User: The target is a stage 0 sporulation protein A homolog from Eubacteriales, possibly a single domain of it, and the binder is a nanobody.

Target: MAYRIGICDDDPTAAQGLRDMVADWAKDTGIPCDIRLFPSAEAFLFAYADEKSYDILLLDVEMSGMDGISLARHLRCDNCRAQIIFITSHFEFVGDGYEVDALHYLTKPVAAQKLHTVLTRAAKRLATEPPSLLISCEGEMRKIYESDILYAESFLHDLVIHTKDGEYRIKGNIS

Starting nanobody: DVQLQASGGGSVQAGGSLRLSCVASQNVNSFLSVGWYRQVPGSQRERVALIVYTATEYAGSVEGRFTISRDNAKNSIYLQMNNLKPEDSAVYYCRADFGREYWGQGTQVTVSS

Predicted structure:
């Protein structure tokens, strides 16, 4: 089964370079991949709206319009479970990447060896991660593993998920 | 669970205008995307207009004639349809993405020549 890999970078030369490195990694590892390039976060989101099955995303942090961190936040709010690798010219965004459960940051110019190491880690993580649910709970995104869920119940417009570690209330629609 | 209530459809002569409205049960800026799709019986549902973040995209067949907008104060998404053509006749559905896809019930637009 092929991994679907998206690359978002508004510099077409950089995007093609990343595509070539990913293709070399796929050839070297024998892992089939479907690689698509997007010139902006918005271009990605327009395509993503109708097809939400990405496994790995390489996101340039410094893009005009919506930046890569903001894109990742939106994707996590939409229950996107893709492994996210940020590409950046600067390290000042490292804290923000942690907030969106990013796998790694790579600095420009990207070294192929480093990218290949991180892609191999992403593939291993995809193969071994247990089923989970990403929920918005009181303005925070939380990951809940399905194996930790005991049961769920409704209270009017709220859904309450009971887990081994406690309860999470998902605020519903109030009209 | 997100609820979407679409309205504003009807019958109009070619060259006329209609404005579709979709009231959401929550703030429309909280959605990843909001849009309008349309479907003619026997055909696939077609994307007409979509807002993601601050950007919009239109189907080529409606660009320049249709305008999508949103009003967060009213929890509403709109589609202004100008210079309507018979080929615009369809059931129009609003859509919002918030963890999954939510669809309105649809509103019929009929354009007579």

Where do they meet?

Model: The site is mostly helical. The target offers a hydrophobic patch at Leu45, Phe46, Tyr48 and Ala49, with charged Asp50, Lys52 and Asp78 nearby. Numbering is sequential along each chain, not an antibody scheme. All structures and binding effects here are predicted from modelled interfaces, not measured. Each mutant is built on and compared with the template, the best nanobody so far.

User: Binder Leu32 touches target Leu45, Tyr48, His74 and Asp78, while Leu50 and Glu57 rest on target Phe46. Are Leu32His, Leu50Met and Glu57Val tolerated without loss of affinity?

Model: No, predicted affinity falls sharply. No reliable pose emerges, so contacts cannot show which substitution matters.

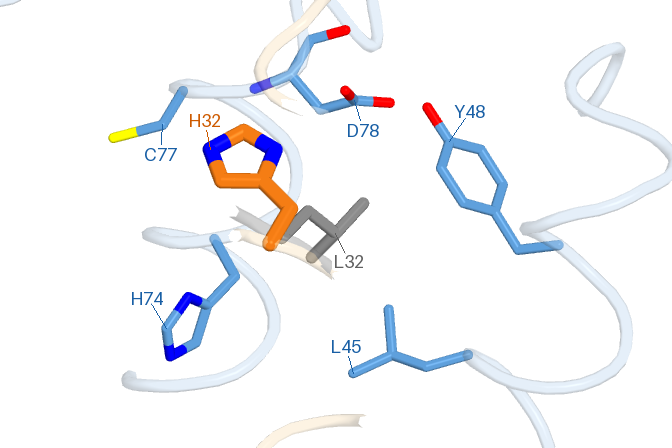
Leu32His overlaid on the template's pose, with the old side chain gray, the new orange, and target Leu45, Tyr48, His74, Cys77 and Asp78 blue. These views use one predicted model apiece and draw its polar contacts as dashes; the text counts only contacts that most of the models share.

User: Binder Gln26 has no steady contact, and Asp97 forms a salt bridge with target Lys52. Are Gln26Asn and Asp97Ile gain-of-affinity substitutions?

Model: No, together they greatly reduce predicted affinity. The pose is uncertain, but isoleucine cannot form that salt bridge, a plausible cause.

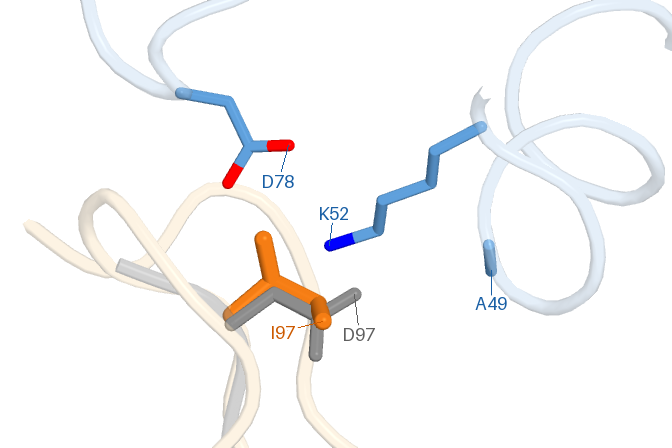
Asp97Ile overlaid on the template's pose, with target Ala49, Lys52 and Asp78.

User: Binder Ala55 touches target Glu42 and Phe46, and the Gly99 backbone hydrogen-bonds to target Asp78 and Asn79. Do Ala55Leu and Gly99Ala help or hurt?

Model: They hurt predicted binding. Leu55 keeps both partners, Ala99 bonds only to Asp78, and the nanobody shifts, bringing its Tyr53 against target His74. The added bulk may force that shift.

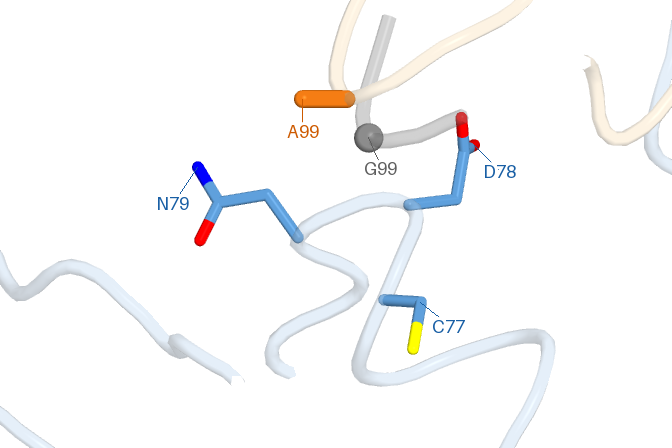
Gly99Ala with target Cys77, Asp78 and Asn79.

User: Binder Leu50 lies against target Phe46, and Phe98 grazes target Asp78. Are Leu50Glu and Phe98Tyr tolerated?

Model: No, much of the computed affinity is lost, with no dependable pose. Burying a carboxylate against an aromatic ring may be costly.

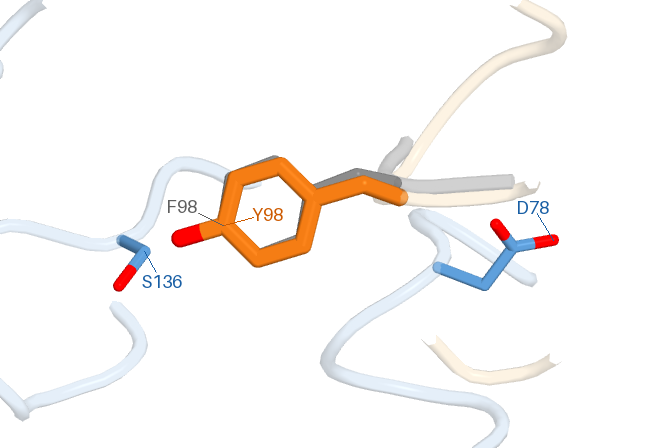
Phe98Tyr overlaid on the template's pose, with target Asp78 and Ser136.

User: Binder Tyr53 contacts target Met66, and Asp97 pairs with target Lys52. Do Tyr53Arg and Asp97Tyr gain affinity?

Model: No, predicted affinity drops steeply. The placement is unreliable, though losing the salt bridge is again a likely contributor.

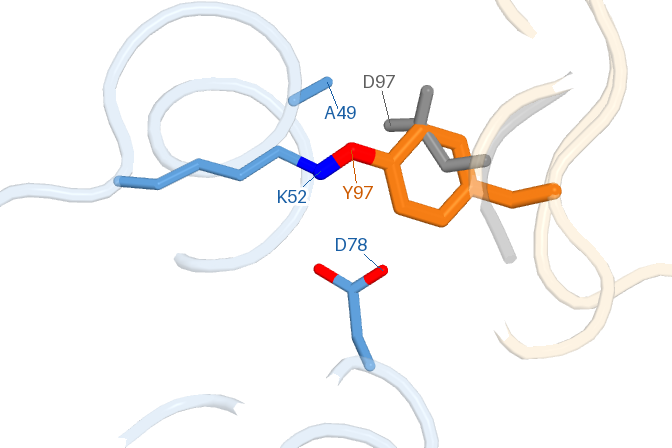
Asp97Tyr with target Ala49, Lys52 and Asp78.

User: Binder Arg95 bonds to the target's Ala49 backbone and pairs with its Asp50, near Lys52, the partner of binder Asp97. Do Arg95Glu and Asp97Glu help or hurt?

Model: They badly hurt modelled binding, leaving no convincing pose. Reversing the charge at 95 probably turns attraction to Asp50 into repulsion.

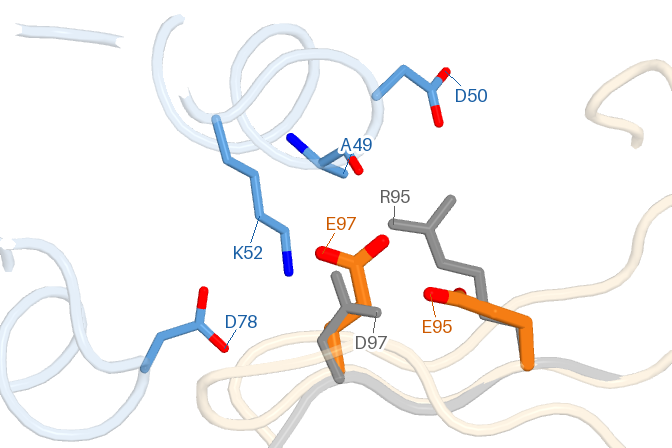
Arg95Glu and Asp97Glu overlaid on the template's pose, with target Ala49, Asp50, Lys52 and Asp78.

User: Binder Tyr53 meets target Met66, Glu57 meets target Phe46, and Phe98 brushes target Asp78. Are Tyr53Ser, Glu57Gln and Phe98Lys tolerated?

Model: Yes, and predicted affinity even improves, so this mutant becomes the template. The pose shifts, with Ser53 grazing Met66, Gln57 still on Phe46 and Lys98 brushing Asp78. Contacts hardly explain the gain, though a more positive binder may suit this acidic site.

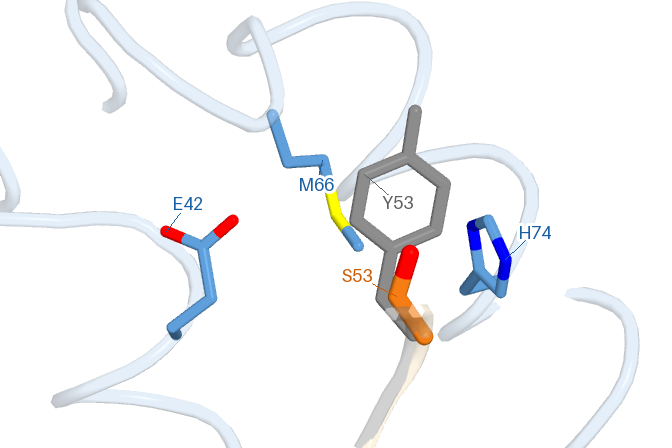
Tyr53Ser with target Glu42, Met66 and His74.

User: Binder Val52 sits against target Glu42, Leu45 and Phe46, and Arg95 holds target Ala49 and Asp50. Do Val52Gln and Arg95Val raise affinity?

Model: No, they sharply reduce computed affinity, and the pose is unresolved. Valine cannot replace arginine's salt bridge, and polar glutamine may suit the hydrophobic patch poorly.

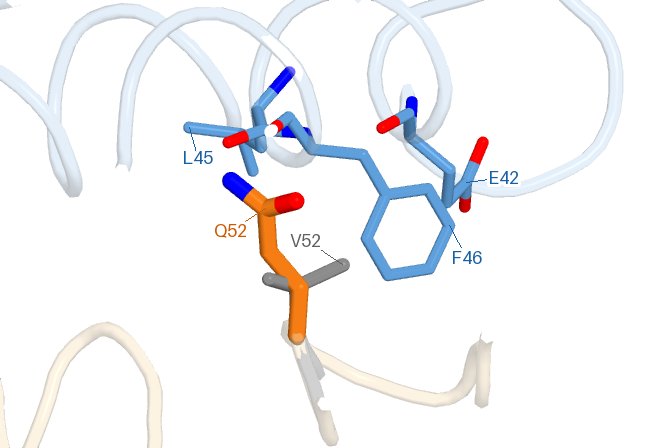
Val52Gln overlaid on the template's pose, with target Glu42, Leu45 and Phe46.

User: Binder Leu32 and Val52 both touch that patch at target Leu45. Do Leu32Asn and Val52Tyr help or hurt?

Model: They hurt predicted binding. Asn32 hydrogen-bonds to target Asp78, and Tyr52 spreads over target Leu45, Phe46, Tyr48 and Ala49. However, binder Arg95 loses its salt bridge to target Asp50, which may outweigh those additions.

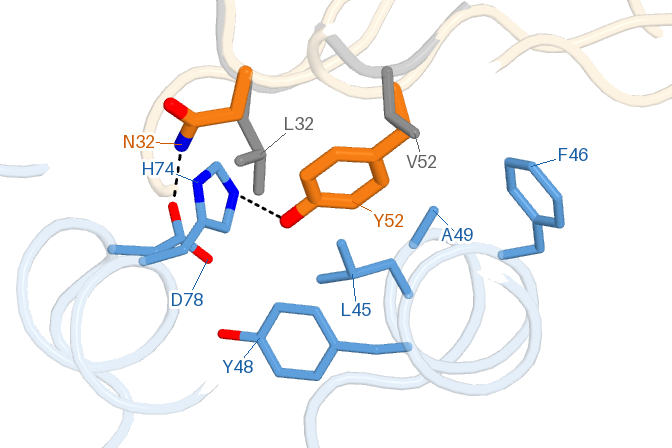
Val52Tyr and Leu32Asn, the old binder overlaid on the new pose, with target Leu45, Phe46, Tyr48, Ala49, His74 and Asp78.

User: Binder Ser33 just reaches target Ala49, and the Gly99 backbone bonds to target Asp78. Are Ser33Phe and Gly99Ala tolerated?

Model: Yes, and expected affinity improves, making this the template. Phe33 covers target Leu45, Tyr48 and Ala49, while binder Leu32 leaves Tyr48. The Ala99 backbone bonds to target Asn79. Burying the aromatic ring plausibly helps, though neither substitution is tested alone.

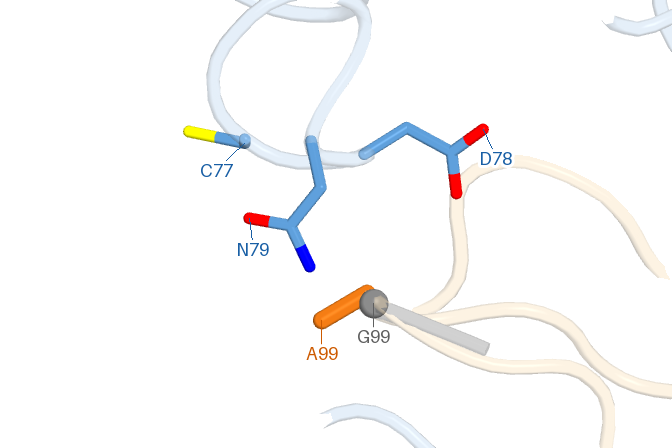
Gly99Ala, the old binder overlaid on the new pose, with target Cys77, Asp78 and Asn79.

User: Binder Phe33 now covers the patch, Ser53 grazes target Met66, and Gln57 touches target Phe46. Are Phe33Asn, Ser53Tyr and Gln57Glu gain-of-affinity substitutions?

Model: No, they reduce predicted affinity. Tyr53 regains fuller contact with Met66 and Glu57 keeps Phe46, but Asn33 only skims target Ala49. Lost hydrophobic burial probably contributes.

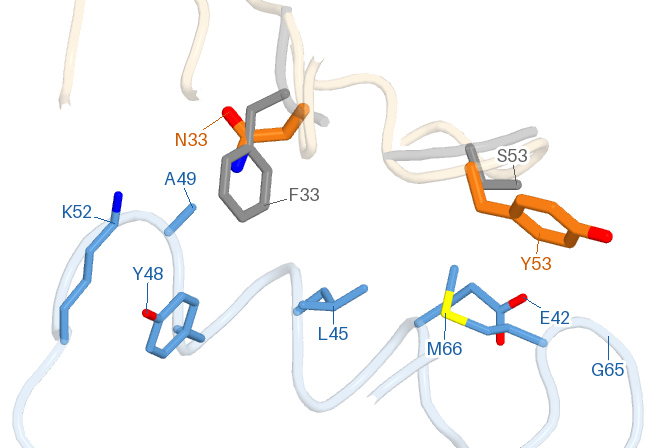
Phe33Asn and Ser53Tyr with target Glu42, Leu45, Tyr48, Ala49, Lys52, Gly65 and Met66.

User: Binder Leu32 touches target Leu45, His74 and Asp78, Gln57 target Phe46, and Arg100 target Gly166. Do Leu32His, Gln57Trp and Arg100Asn help or hurt?

Model: Neither, as modelled affinity is about the same, and the template stays. In a shifted pose, His32 contacts target His74 and Cys77 and hydrogen-bonds to Asp78, Trp57 keeps Phe46, and Asn100 has no steady partner. Gains and losses may cancel.

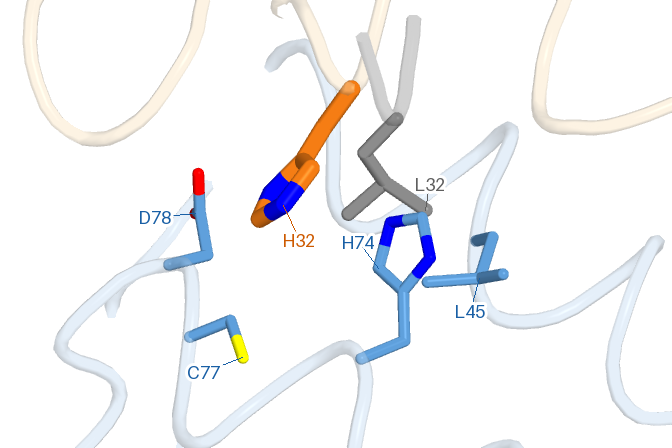
Leu32His with target Leu45, His74, Cys77 and Asp78.

User: Binder Phe33 lies on target Leu45, Tyr48 and Ala49, and Ala55 on target Glu42 and Phe46. Are Phe33Thr and Ala55Gln tolerated?

Model: No, predicted affinity falls. Gln55 keeps both neighbours, but Thr33 makes no lasting contact, and binder Leu32 leaves target Asp78. This again suggests the ring at 33 matters.

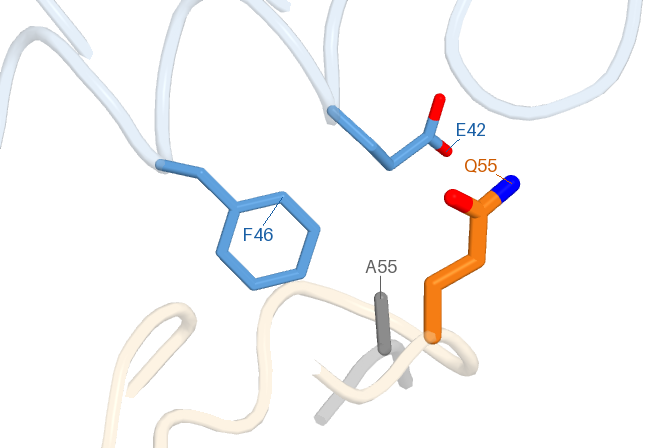
Ala55Gln with target Glu42 and Phe46.

User: Binder Ser30 has no steady partner, Ala99 bonds to target Asn79, and Arg100 touches target Gly166. Do Ser30Arg, Ala99Gly and Arg100Thr gain affinity?

Model: No, computed affinity is essentially unchanged, so the template stays. The pose shifts, the Gly99 backbone bonds to target Asp78, and neither Arg30 nor Thr100 engages steadily. The contact at 100 seems dispensable.

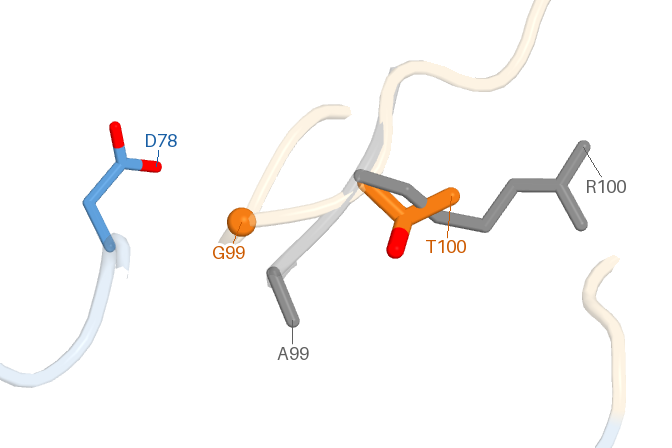
Arg100Thr and Ala99Gly, the old binder overlaid on the new pose, with target Asp78.

User: Binder Ala99 bonds to target Asn79, and Glu101 pairs with target Arg142 near Glu140. Do Ala99Ile and Glu101Trp help or hurt?

Model: They hurt predicted binding. The Ile99 backbone bonds to target Asp78 and Arg142, and Trp101 reaches target Ala49, Glu140, Arg142 and Tyr168. These contacts may not repay the lost salt bridge and reduced packing by binder Leu32 and Tyr37.

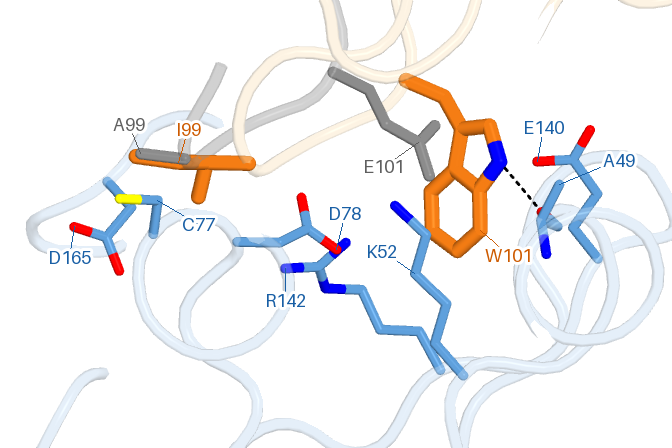
Glu101Trp and Ala99Ile with target Ala49, Lys52, Cys77, Asp78, Glu140, Arg142 and Asp165.

User: Binder Leu32 meets target Leu45, His74 and Asp78, and Leu50 meets target Phe46. Are Leu32Phe and Leu50Arg tolerated?

Model: No, the predicted loss is large. Phe32 adds target Tyr48 and Ala49, and Arg50 bonds to the Phe46 backbone and pairs with target Asp50. But the pose shifts, binder Phe33 loses Leu45 and Tyr48, and binder Tyr37 loses its hydrogen bond to Asp50. The larger residues appear to displace useful neighbours.

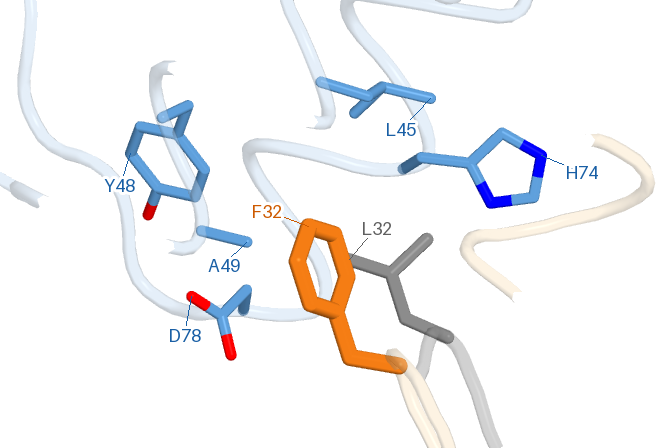
Leu32Phe with target Leu45, Tyr48, Ala49, His74 and Asp78.

User: Binder Leu32 has those same three partners, and Ser53 grazes target Met66. Are Leu32Thr and Ser53Val gain-of-affinity substitutions?

Model: Yes, predicted affinity improves, and this mutant becomes the template. Thr32 only brushes target His74, while Val53 settles against Met66 and His74. Binder Ala99 trades its bond to target Asn79 for packing on Asp78 and Asn79. Shrinking residue 32 may make room for valine's hydrophobic contact.

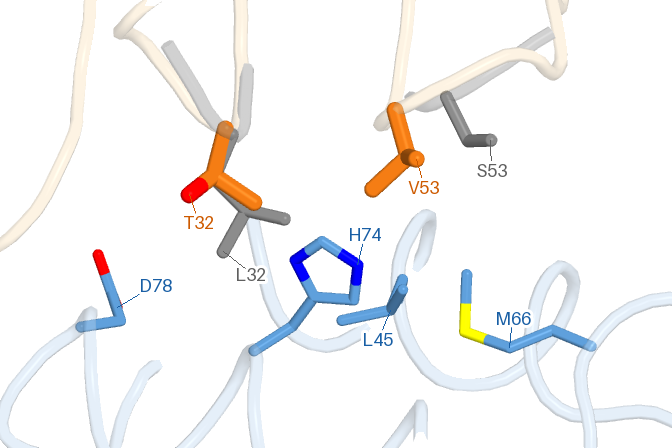
Leu32Thr and Ser53Val with target Leu45, Met66, His74 and Asp78.

User: Binder Gln57 rests on target Phe46, and Arg100 now skims target Tyr168. Do Gln57Phe and Arg100Lys help or hurt?

Model: They greatly hurt predicted binding. Phe57 still touches Phe46, and Lys100 has no steady partner. The contacts do not explain so large a loss.

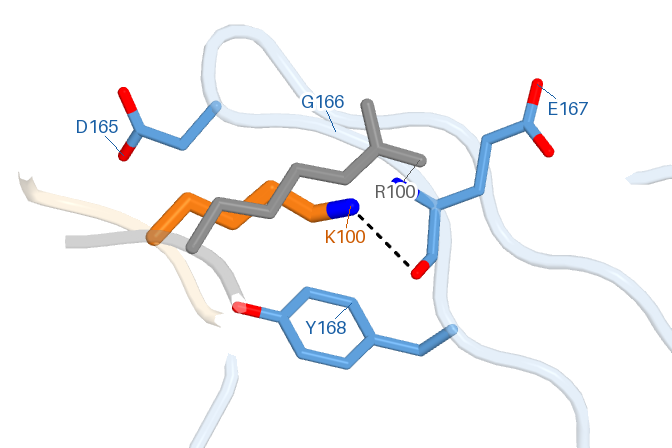
Arg100Lys with target Asp165, Gly166, Glu167 and Tyr168.

User: Which design comes out best?

Model: The template carrying Leu32Thr, Ser33Phe, Tyr53Val, Glu57Gln, Phe98Lys and Gly99Ala. It is predicted to bind far better than the start, with a confidently modelled interface.

Final nanobody: DVQLQASGGGSVQAGGSLRLSCVASQNVNSFTFVGWYRQVPGSQRERVALIVVTATQYAGSVEGRFTISRDNAKNSIYLQMNNLKPEDSAVYYCRADKAREYWGQGTQVTVSS

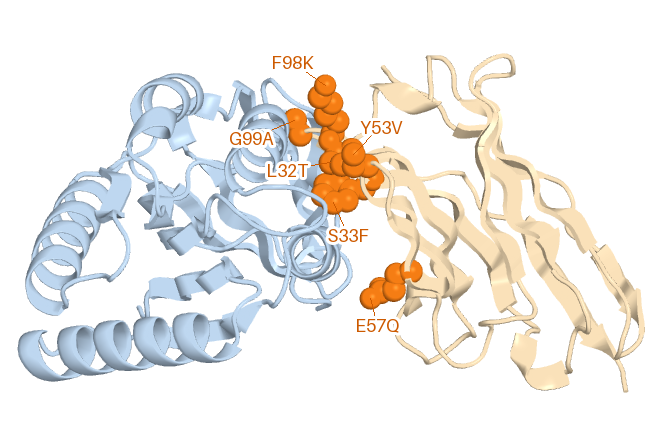
The final complex, target pale blue and binder pale orange, with side chains that differ from the start as orange spheres.

User: What does this target want from a binder?

Model: The predictions favor hydrophobic cover. That means an aromatic ring at binder position 33 over target Leu45, Tyr48 and Ala49, aliphatic Leu50, Val52 and Ala55 around target Phe46, and Val53 against target Met66 and His74. Neutral binder Gln57 also rests on Phe46.

They also favor keeping the polar network: binder Tyr37, Arg47 and Arg95 on target Asp50, binder Asp97 on target Lys52, and a small residue at 99 whose backbone reaches target Asp78.

Because substitutions come in groups, these individual preferences are inferences. The predictions argue against removing the charges at 95 or 97, putting a charge at 50, shrinking Phe33, or adding bulk that gains contacts by displacing established ones.